The target is the YtkA-like domain-containing protein from Herpetosiphon.

Target sequence: MLQAHLEQTPNTLGQHAIIITIQDNGAPLTTPAVQLETTMSHAGMASQMIPMESLGDGRYTANLNIDMLGEWVFIVHVPDPTGATSARQKTLPAFNIQ

Starting minibinder sequence: MNLENLTKEEVVDEVEEIRAEFAKAGNPELYRYALIFIVRIQRLPLSPKELAKFFKAFLKYLNDPEKMERFLKKLKEMQ

Modelled complex:
Amino acid sequence: MLQAHLEQTPNTLGQHAIIITIQDNGAPLTTPAVQLETTMSHAGMASQMIPMESLGDGRYTANLNIDMLGEWVFIVHVPDPTGATSARQKTLPAFNIQ
Amino acid sequence: MNLENLTKEEVVDEVEEIRAEFAKAGNPELYRYALIFIVRIQRLPLSPKELAKFFKAFLKYLNDPEKMERFLKKLKEMQ
Repeated sequence: MLQAHLEQTPNTLGQHAIIITIQDNGAPLTTPAVQLETTMSHAGMASQMIPMESLGDGRYTANLNIDMLGEWVFIVHVPDPTGATSARQKTLPAFNIQ
Repeated sequence: MNLENLTKEEVVDEVEEIRAEFAKAGNPELYRYALIFIVRIQRLPLSPKELAKFFKAFLKYLNDPEKMERFLKKLKEMQ
């Protein structure tokens, strides 16, 4: 079971260093291959996929330009290291940029 | 399986798996509906019975976009 936590929730437009802590069954995630899906919660919005860099201890970072006001949604994608199954996804709580 | 025994985290995880299947099938509309359902459910304080009811409705409306859209709008209005 994946658990994910956004360390600093963005609250402004502009460039952000996004840091997400990810656990798998309570243990820090160790794979280097995490991707961040970013989107907004209104209909018709396309997602963007951004590779994340591992910082160790289950922490992952990506740079994101937040360029729209509204409700943003982040989803982490964790590939199966064996490739046998689809990536697991975890949707973080939505947040607003006002 | 009795859906009333599922926690919110378990329902969200199940819908995450369903959403991944919509991505593999190339169905962006259903992918978005599943995402929006997760976002709304995560914000609502739901009893086990209410959670099960809403999960059943989500599954039922996968084949009915108009009912799905009205259902998701209703969930947004509840938050």

All structures and binding outcomes here are computed predictions, and none has been measured in an experiment.

Round 1 introduces R19->M into the starting binder, and the prediction is an improvement in binding. From helix 1, the arginine lies against target I75 and hydrogen bonds to target Q89 and T91. Methionine gives up those bonds and only grazes Q89 and T91. Nearby, binder E16 gains a salt bridge to target K90, so removing a positive charge may free the neighboring acid to pair with the target. M19 is carried into the working design.

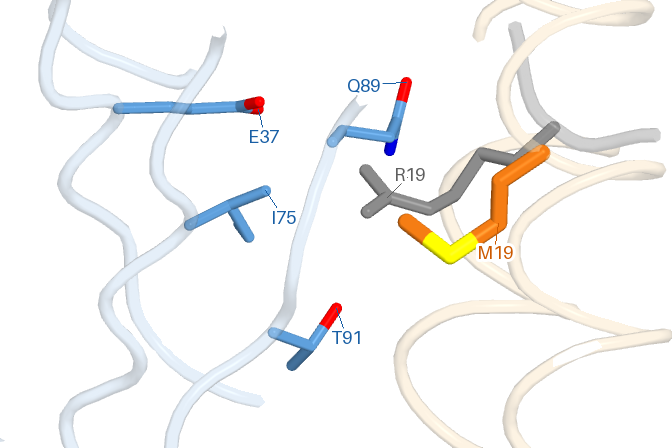
R19->M near target E37, I75, Q89 and T91, with the old side chain in gray, the new one in orange and the target's residues in blue. In every panel, a dashed line is a polar contact in that particular model; the description keeps to bonds found in a majority of the models.

If E16->Q/R32->L is introduced in round 2, predicted binding is severely impaired. Binder E16 pairs with target K90 and hydrogen bonds to the side chain and backbone of T91. Binder R32, on helix 2, hydrogen bonds to target T39 and the backbone of M40, H42 and M45. The variant has no reliable pose. Glutamine removes a charge and leucine has no side-chain hydrogen bond donors, so either could be responsible.

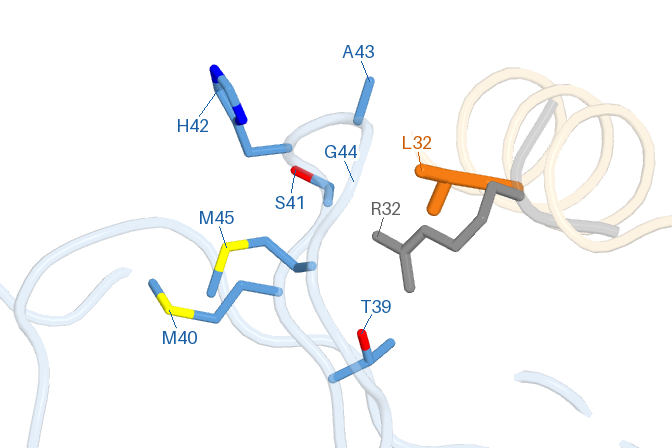
R32->L beside the target stretch from T39 to M45.

In round 3, the model says L35->V leaves the interface about as strong as before. Both side chains rest on target I75 from helix 2. With valine, binder Y31 also reaches target I75 and H77, while a few other contacts lapse, including a hydrogen bond from binder E16 to target T91. A smaller hydrophobic residue appears adequate here, but the working design keeps leucine.

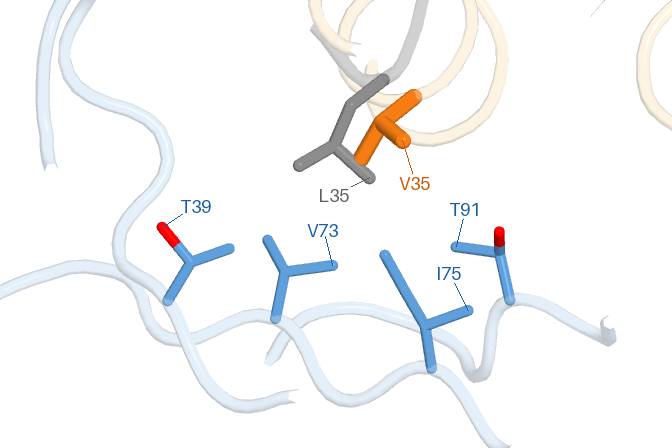
L35->V facing target T39, V73, I75 and T91.

For R32->Y in round 4, the computed call is much weaker binding than the working design. Tyrosine lies against target S41, H42 and A43 and hydrogen bonds to their backbone, but arginine's links to target T39, M40 and M45 are gone. The likely lesson is that a flexible, positive side chain with several donors suits this strand end and loop better than a ring with one hydroxyl.

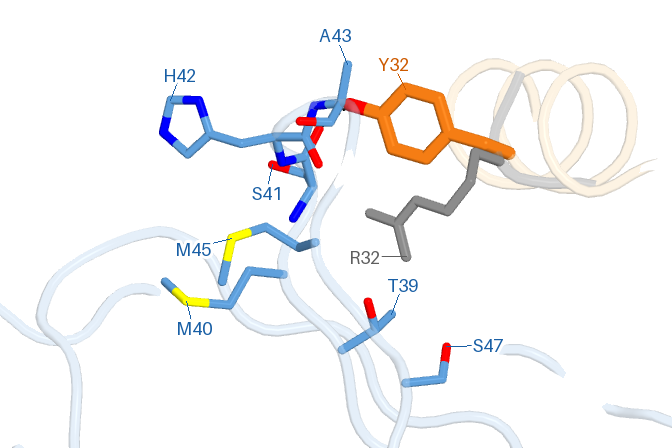
R32->Y with target T39, M40, S41, H42, A43, M45 and S47.

Compared with the working design, the binder carrying A20->Q/L35->S in round 5 shows a large loss of predicted affinity. On helix 1, Q20 reaches the backbone of target A87 and lies against Q89, which alanine only brushes. S35, however, makes just glancing contact with target I75 and T91. Since valine is tolerated at 35, losing the hydrophobic cover over I75 is a plausible cause, though the two substitutions are not tested separately.

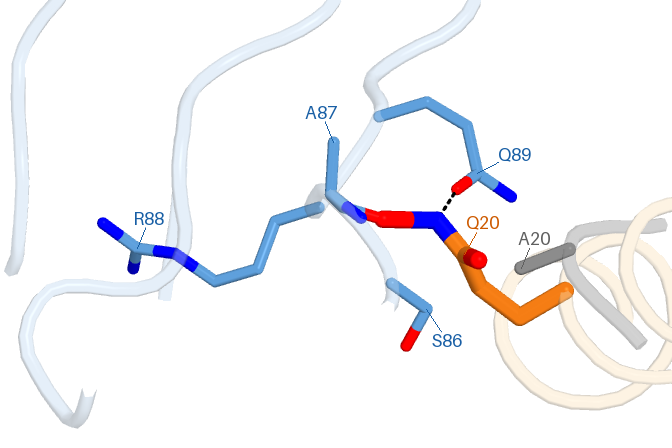
A20->Q next to target S86, A87, R88 and Q89.

Round 6 brings in E16->D, which the model rates a large improvement for binding. Aspartate keeps both kinds of hydrogen bond to target T91 and now sits against Q89, K90 and T91, with an added hydrogen bond to Q89, although the K90 salt bridge is absent in this structure. Binder L35 also picks up target V73. The shorter acid probably lets helix 1 settle more snugly against this strand. D16 joins the working design.

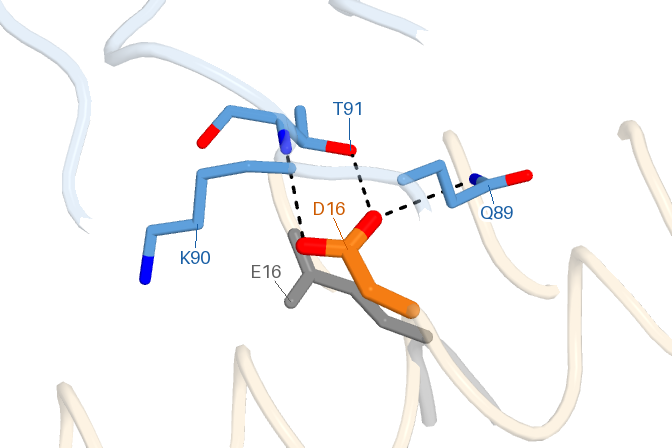
E16->D against target Q89, K90 and T91.

With D16->W in round 7, the predicted verdict is a severe impairment, and no dependable pose emerges. Aspartate fits closely against target Q89 to T91 and accepts hydrogen bonds there. Tryptophan is much bulkier, uncharged and unable to stand in as that acceptor, so it probably both crowds the strand and leaves its polar groups without a partner.

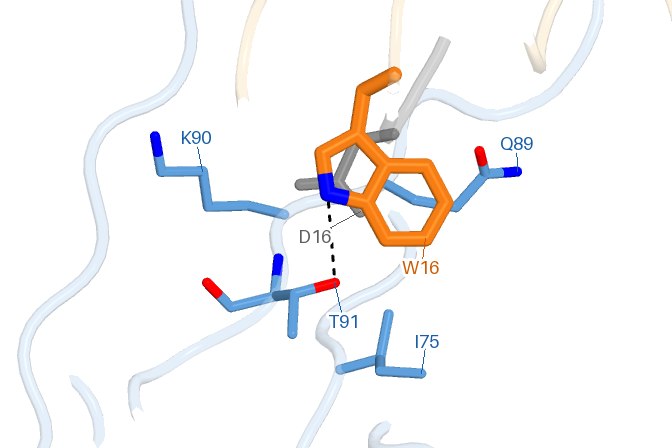
D16->W with target I75, Q89, K90 and T91.

Round 8 tries E14->K/R43->K, and the model says the pair strengthens the interface. Binder position 14 has no lasting target contact as either residue, and K43 on helix 2 keeps arginine's salt bridge to target E71. Elsewhere, binder R40 regains a salt bridge to E71 and binder E9 returns to target M1. A more positive binder may suit this acidic target, but neither substitution can be credited alone. Both are carried forward.

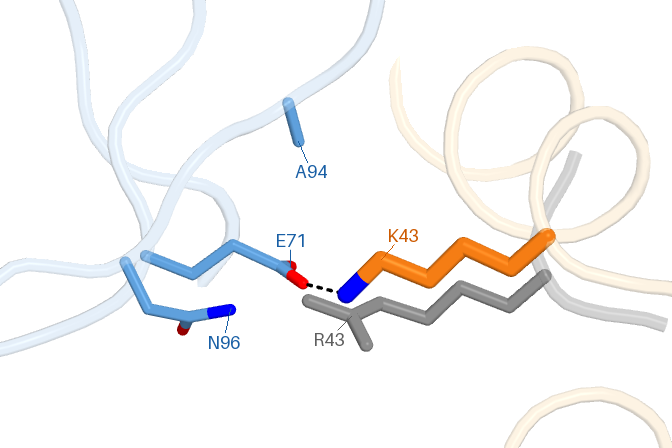
R43->K near target E71, A94 and N96.

For P48->K in round 9, predicted binding is essentially unchanged. Binder position 48 is on helix 3 and makes no sustained contact with the target as proline or lysine, which probably explains why even a new charge has little effect. The working design retains proline.

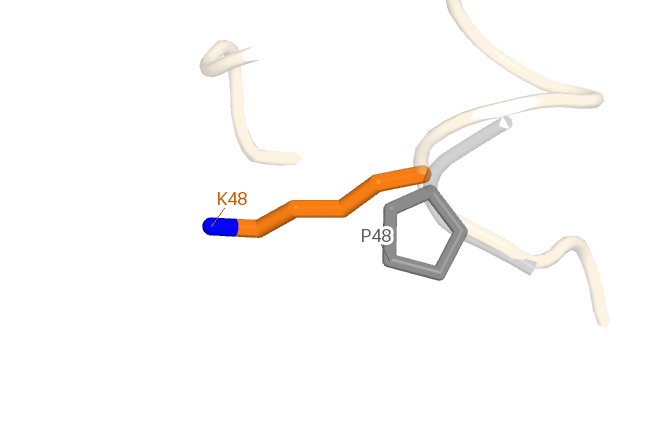
P48->K, with no target residue close enough to be drawn.

The binder carrying F71->L in round 10 shows no real change in predicted affinity. This position on binder helix 4 stays off the interface with either side chain. The salt bridge from binder R40 to target E71 drops out at no apparent cost, suggesting that it is dispensable. The substitution is not kept.

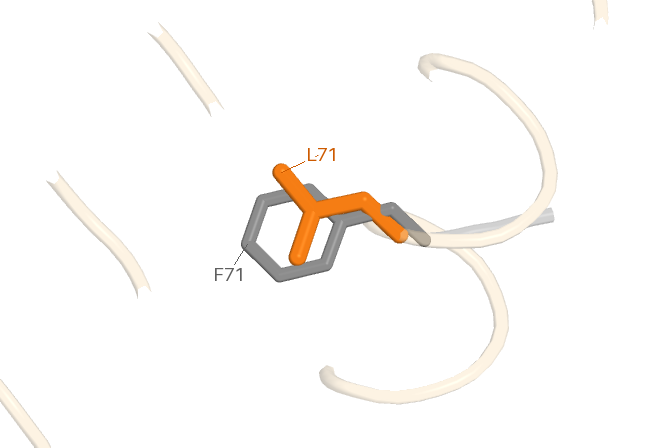
F71->L in the binder, with no target residue near enough to show.

In round 11, F22->V/P48->N is predicted to be a neutral change for binding. Neither binder position, on helix 1 and helix 3 respectively, holds a contact with the target before or after. Binder R40 again lets go of target E71 with little consequence, and the working design stays as it is.

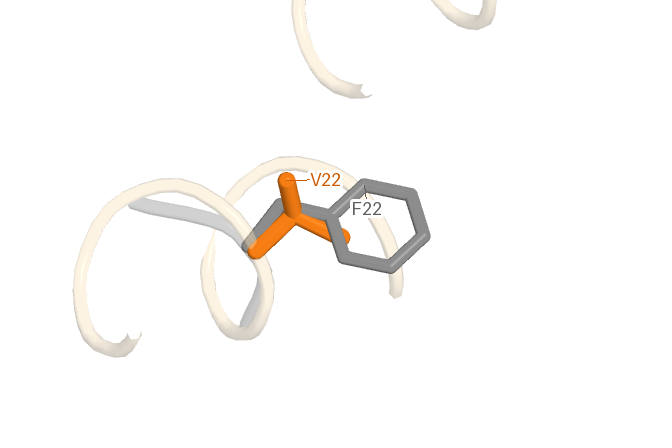
F22->V, with no target residue within drawing range.

If D13->R/M19->A/E21->D/R40->F is introduced in round 12, the model expects about the same binding. Binder R13 still lies against target M1 but loses aspartate's salt bridge to K90, and F40 gives up the bridge to target E71. A19 trims a side chain that was only lightly engaged. In return, binder D21 hydrogen bonds to target S86, which binder K24 now also touches. Losses and gains may cancel, or these contacts may each count for little. None of the substitutions is kept.

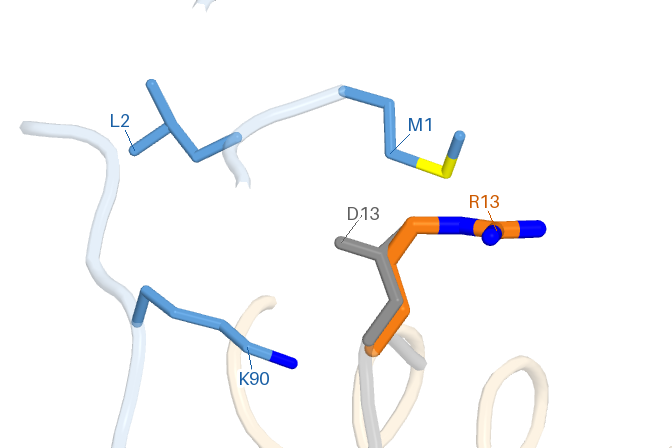
D13->R beside target M1, L2 and K90.

Round 13 makes V12->L/V15->A/F22->V/A23->G, all on helix 1, and the model says the interface is strengthened. L12 only skims target K90, and the other positions have no lasting target contact. Elsewhere, binder M19 settles onto target I75, K24 hydrogen bonds to target S86 and R32 to the backbone of target S41, while D16 loses its hydrogen bond to target Q89. The substituted residues' own contacts do not explain the gain, which may come from a shift in how the helix sits. The whole set enters the working design.

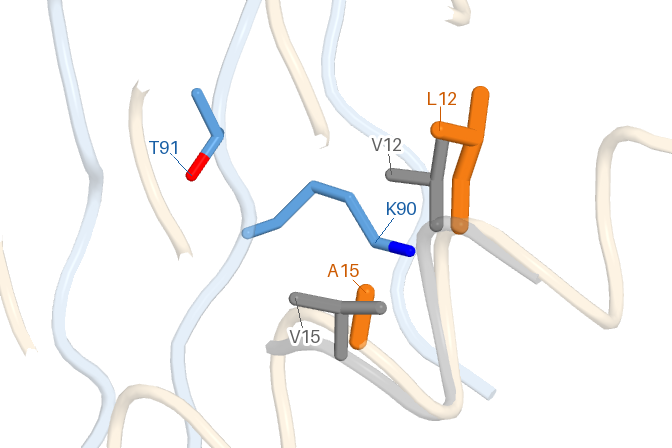
V12->L and V15->A near target K90 and T91.

For A20->L/L35->W/I38->L/V39->K in round 14, the computed call is far weaker binding, with no trustworthy pose. In the working design, A20 rests on target Q89, L35 on target V73 and I75, I38 on target T91, and V39 on target V73 and A94. A large ring at 35 could overfill this largely hydrophobic contact, and lysine at 39 could bury a charge in it, but the damage cannot be assigned to one substitution.

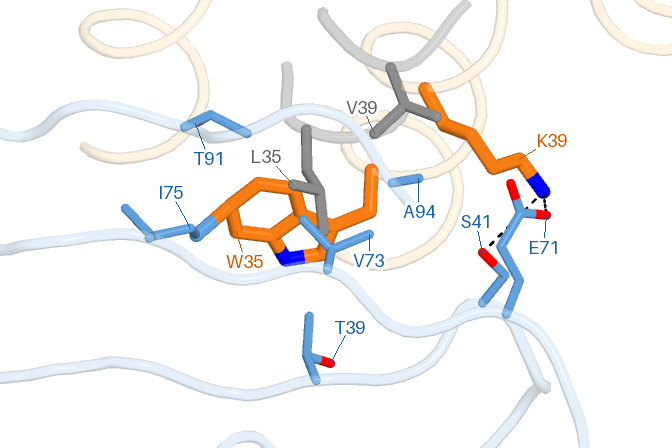
L35->W and V39->K facing target T39, S41, E71, V73, I75, T91 and A94.

Relative to the working design, D16->N/Y31->F/I38->M/K43->Y in round 15 shows a steep drop in predicted affinity, and the model cannot place the binder with confidence. Asparagine lacks the charge with which D16 now pairs with target K90. Phenylalanine lacks the hydroxyl that links Y31 to target E37, and tyrosine cannot replace the K43 salt bridge to target E71. Methionine also reshapes the contact of I38 with target T91. Removing several polar interactions together is a likely cause, with their individual shares unknown.

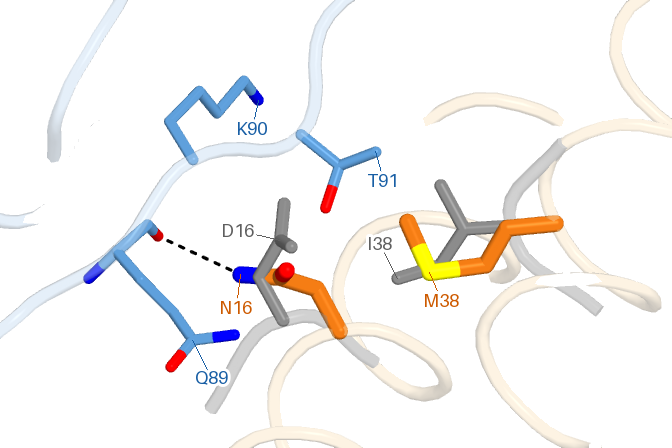
D16->N and I38->M with target Q89, K90 and T91.

In round 16, D13->P/M19->F/A20->L/R32->S is predicted to be a major setback for binding, again without a reliable pose. Proline removes the D13 salt bridge to target K90 and may distort helix 1. F19 and L20 add bulk where the binder meets target I75 and Q89. Serine is probably too short to reproduce the hydrogen bonds from R32 to target T39, M40 and S41. This fits the other results at position 32, although any of these substitutions could contribute.

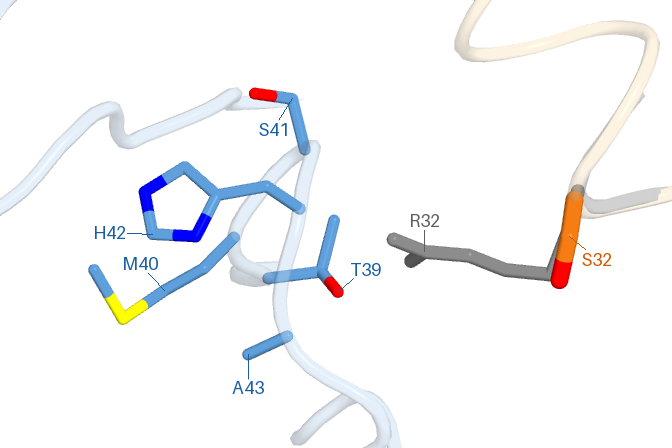
R32->S, with the variant laid onto the earlier design's pose, near target T39, M40, S41, H42 and A43.

The best design overall is the one from round 13, which carries V12->L/E14->K/V15->A/E16->D/R19->M/F22->V/A23->G/R43->K. It has a confidently modelled interface and is predicted to bind far better than the starting binder.

Final sequence: MNLENLTKEEVLDKADEIMAEVGKAGNPELYRYALIFIVRIQKLPLSPKELAKFFKAFLKYLNDPEKMERFLKKLKEMQ

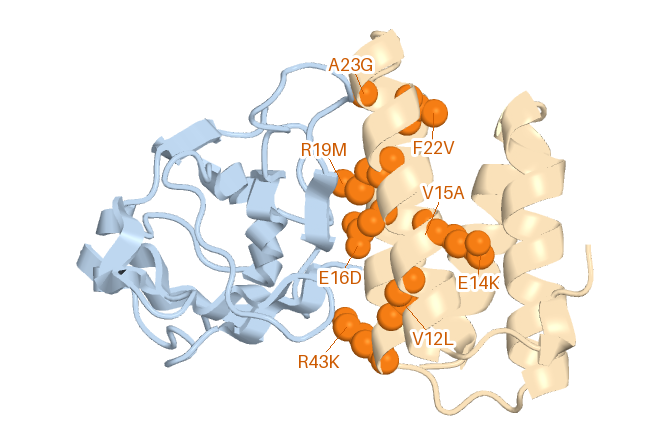
The whole final complex, with the target in pale blue, the binder in pale orange and the side chains that differ from the start as orange spheres.

Against this target, the predictions favor two polar anchors around a compact hydrophobic patch, and the clearest evidence is for the anchors. Binder position 16 does best with a short acid, aspartate, against target Q89, K90 and T91. Position 32 does best with arginine, donating hydrogen bonds to target T39 and the backbone that follows it. An aromatic residue at either position is enough to cause a large predicted loss.

Between the anchors, the favored design covers target V73, I75, T91 and A94 with medium-sized nonpolar side chains: leucine at 35 (valine is tolerated), isoleucine at 38, valine at 39 and methionine in preference to arginine at 19. Around them it keeps a small residue at 20 against target Q89, a tyrosine at 31 for target E37 and a positive residue at 43 for target E71, though these are only ever changed in combination. The salt bridges from binder positions 13 and 40 look more expendable, and binder positions 48 and 71 tolerate the substitutions tried. The predictions argue against replacing R32 or removing the acid at 16 and, less certainly, against putting polar, charged or oversized side chains into the hydrophobic patch.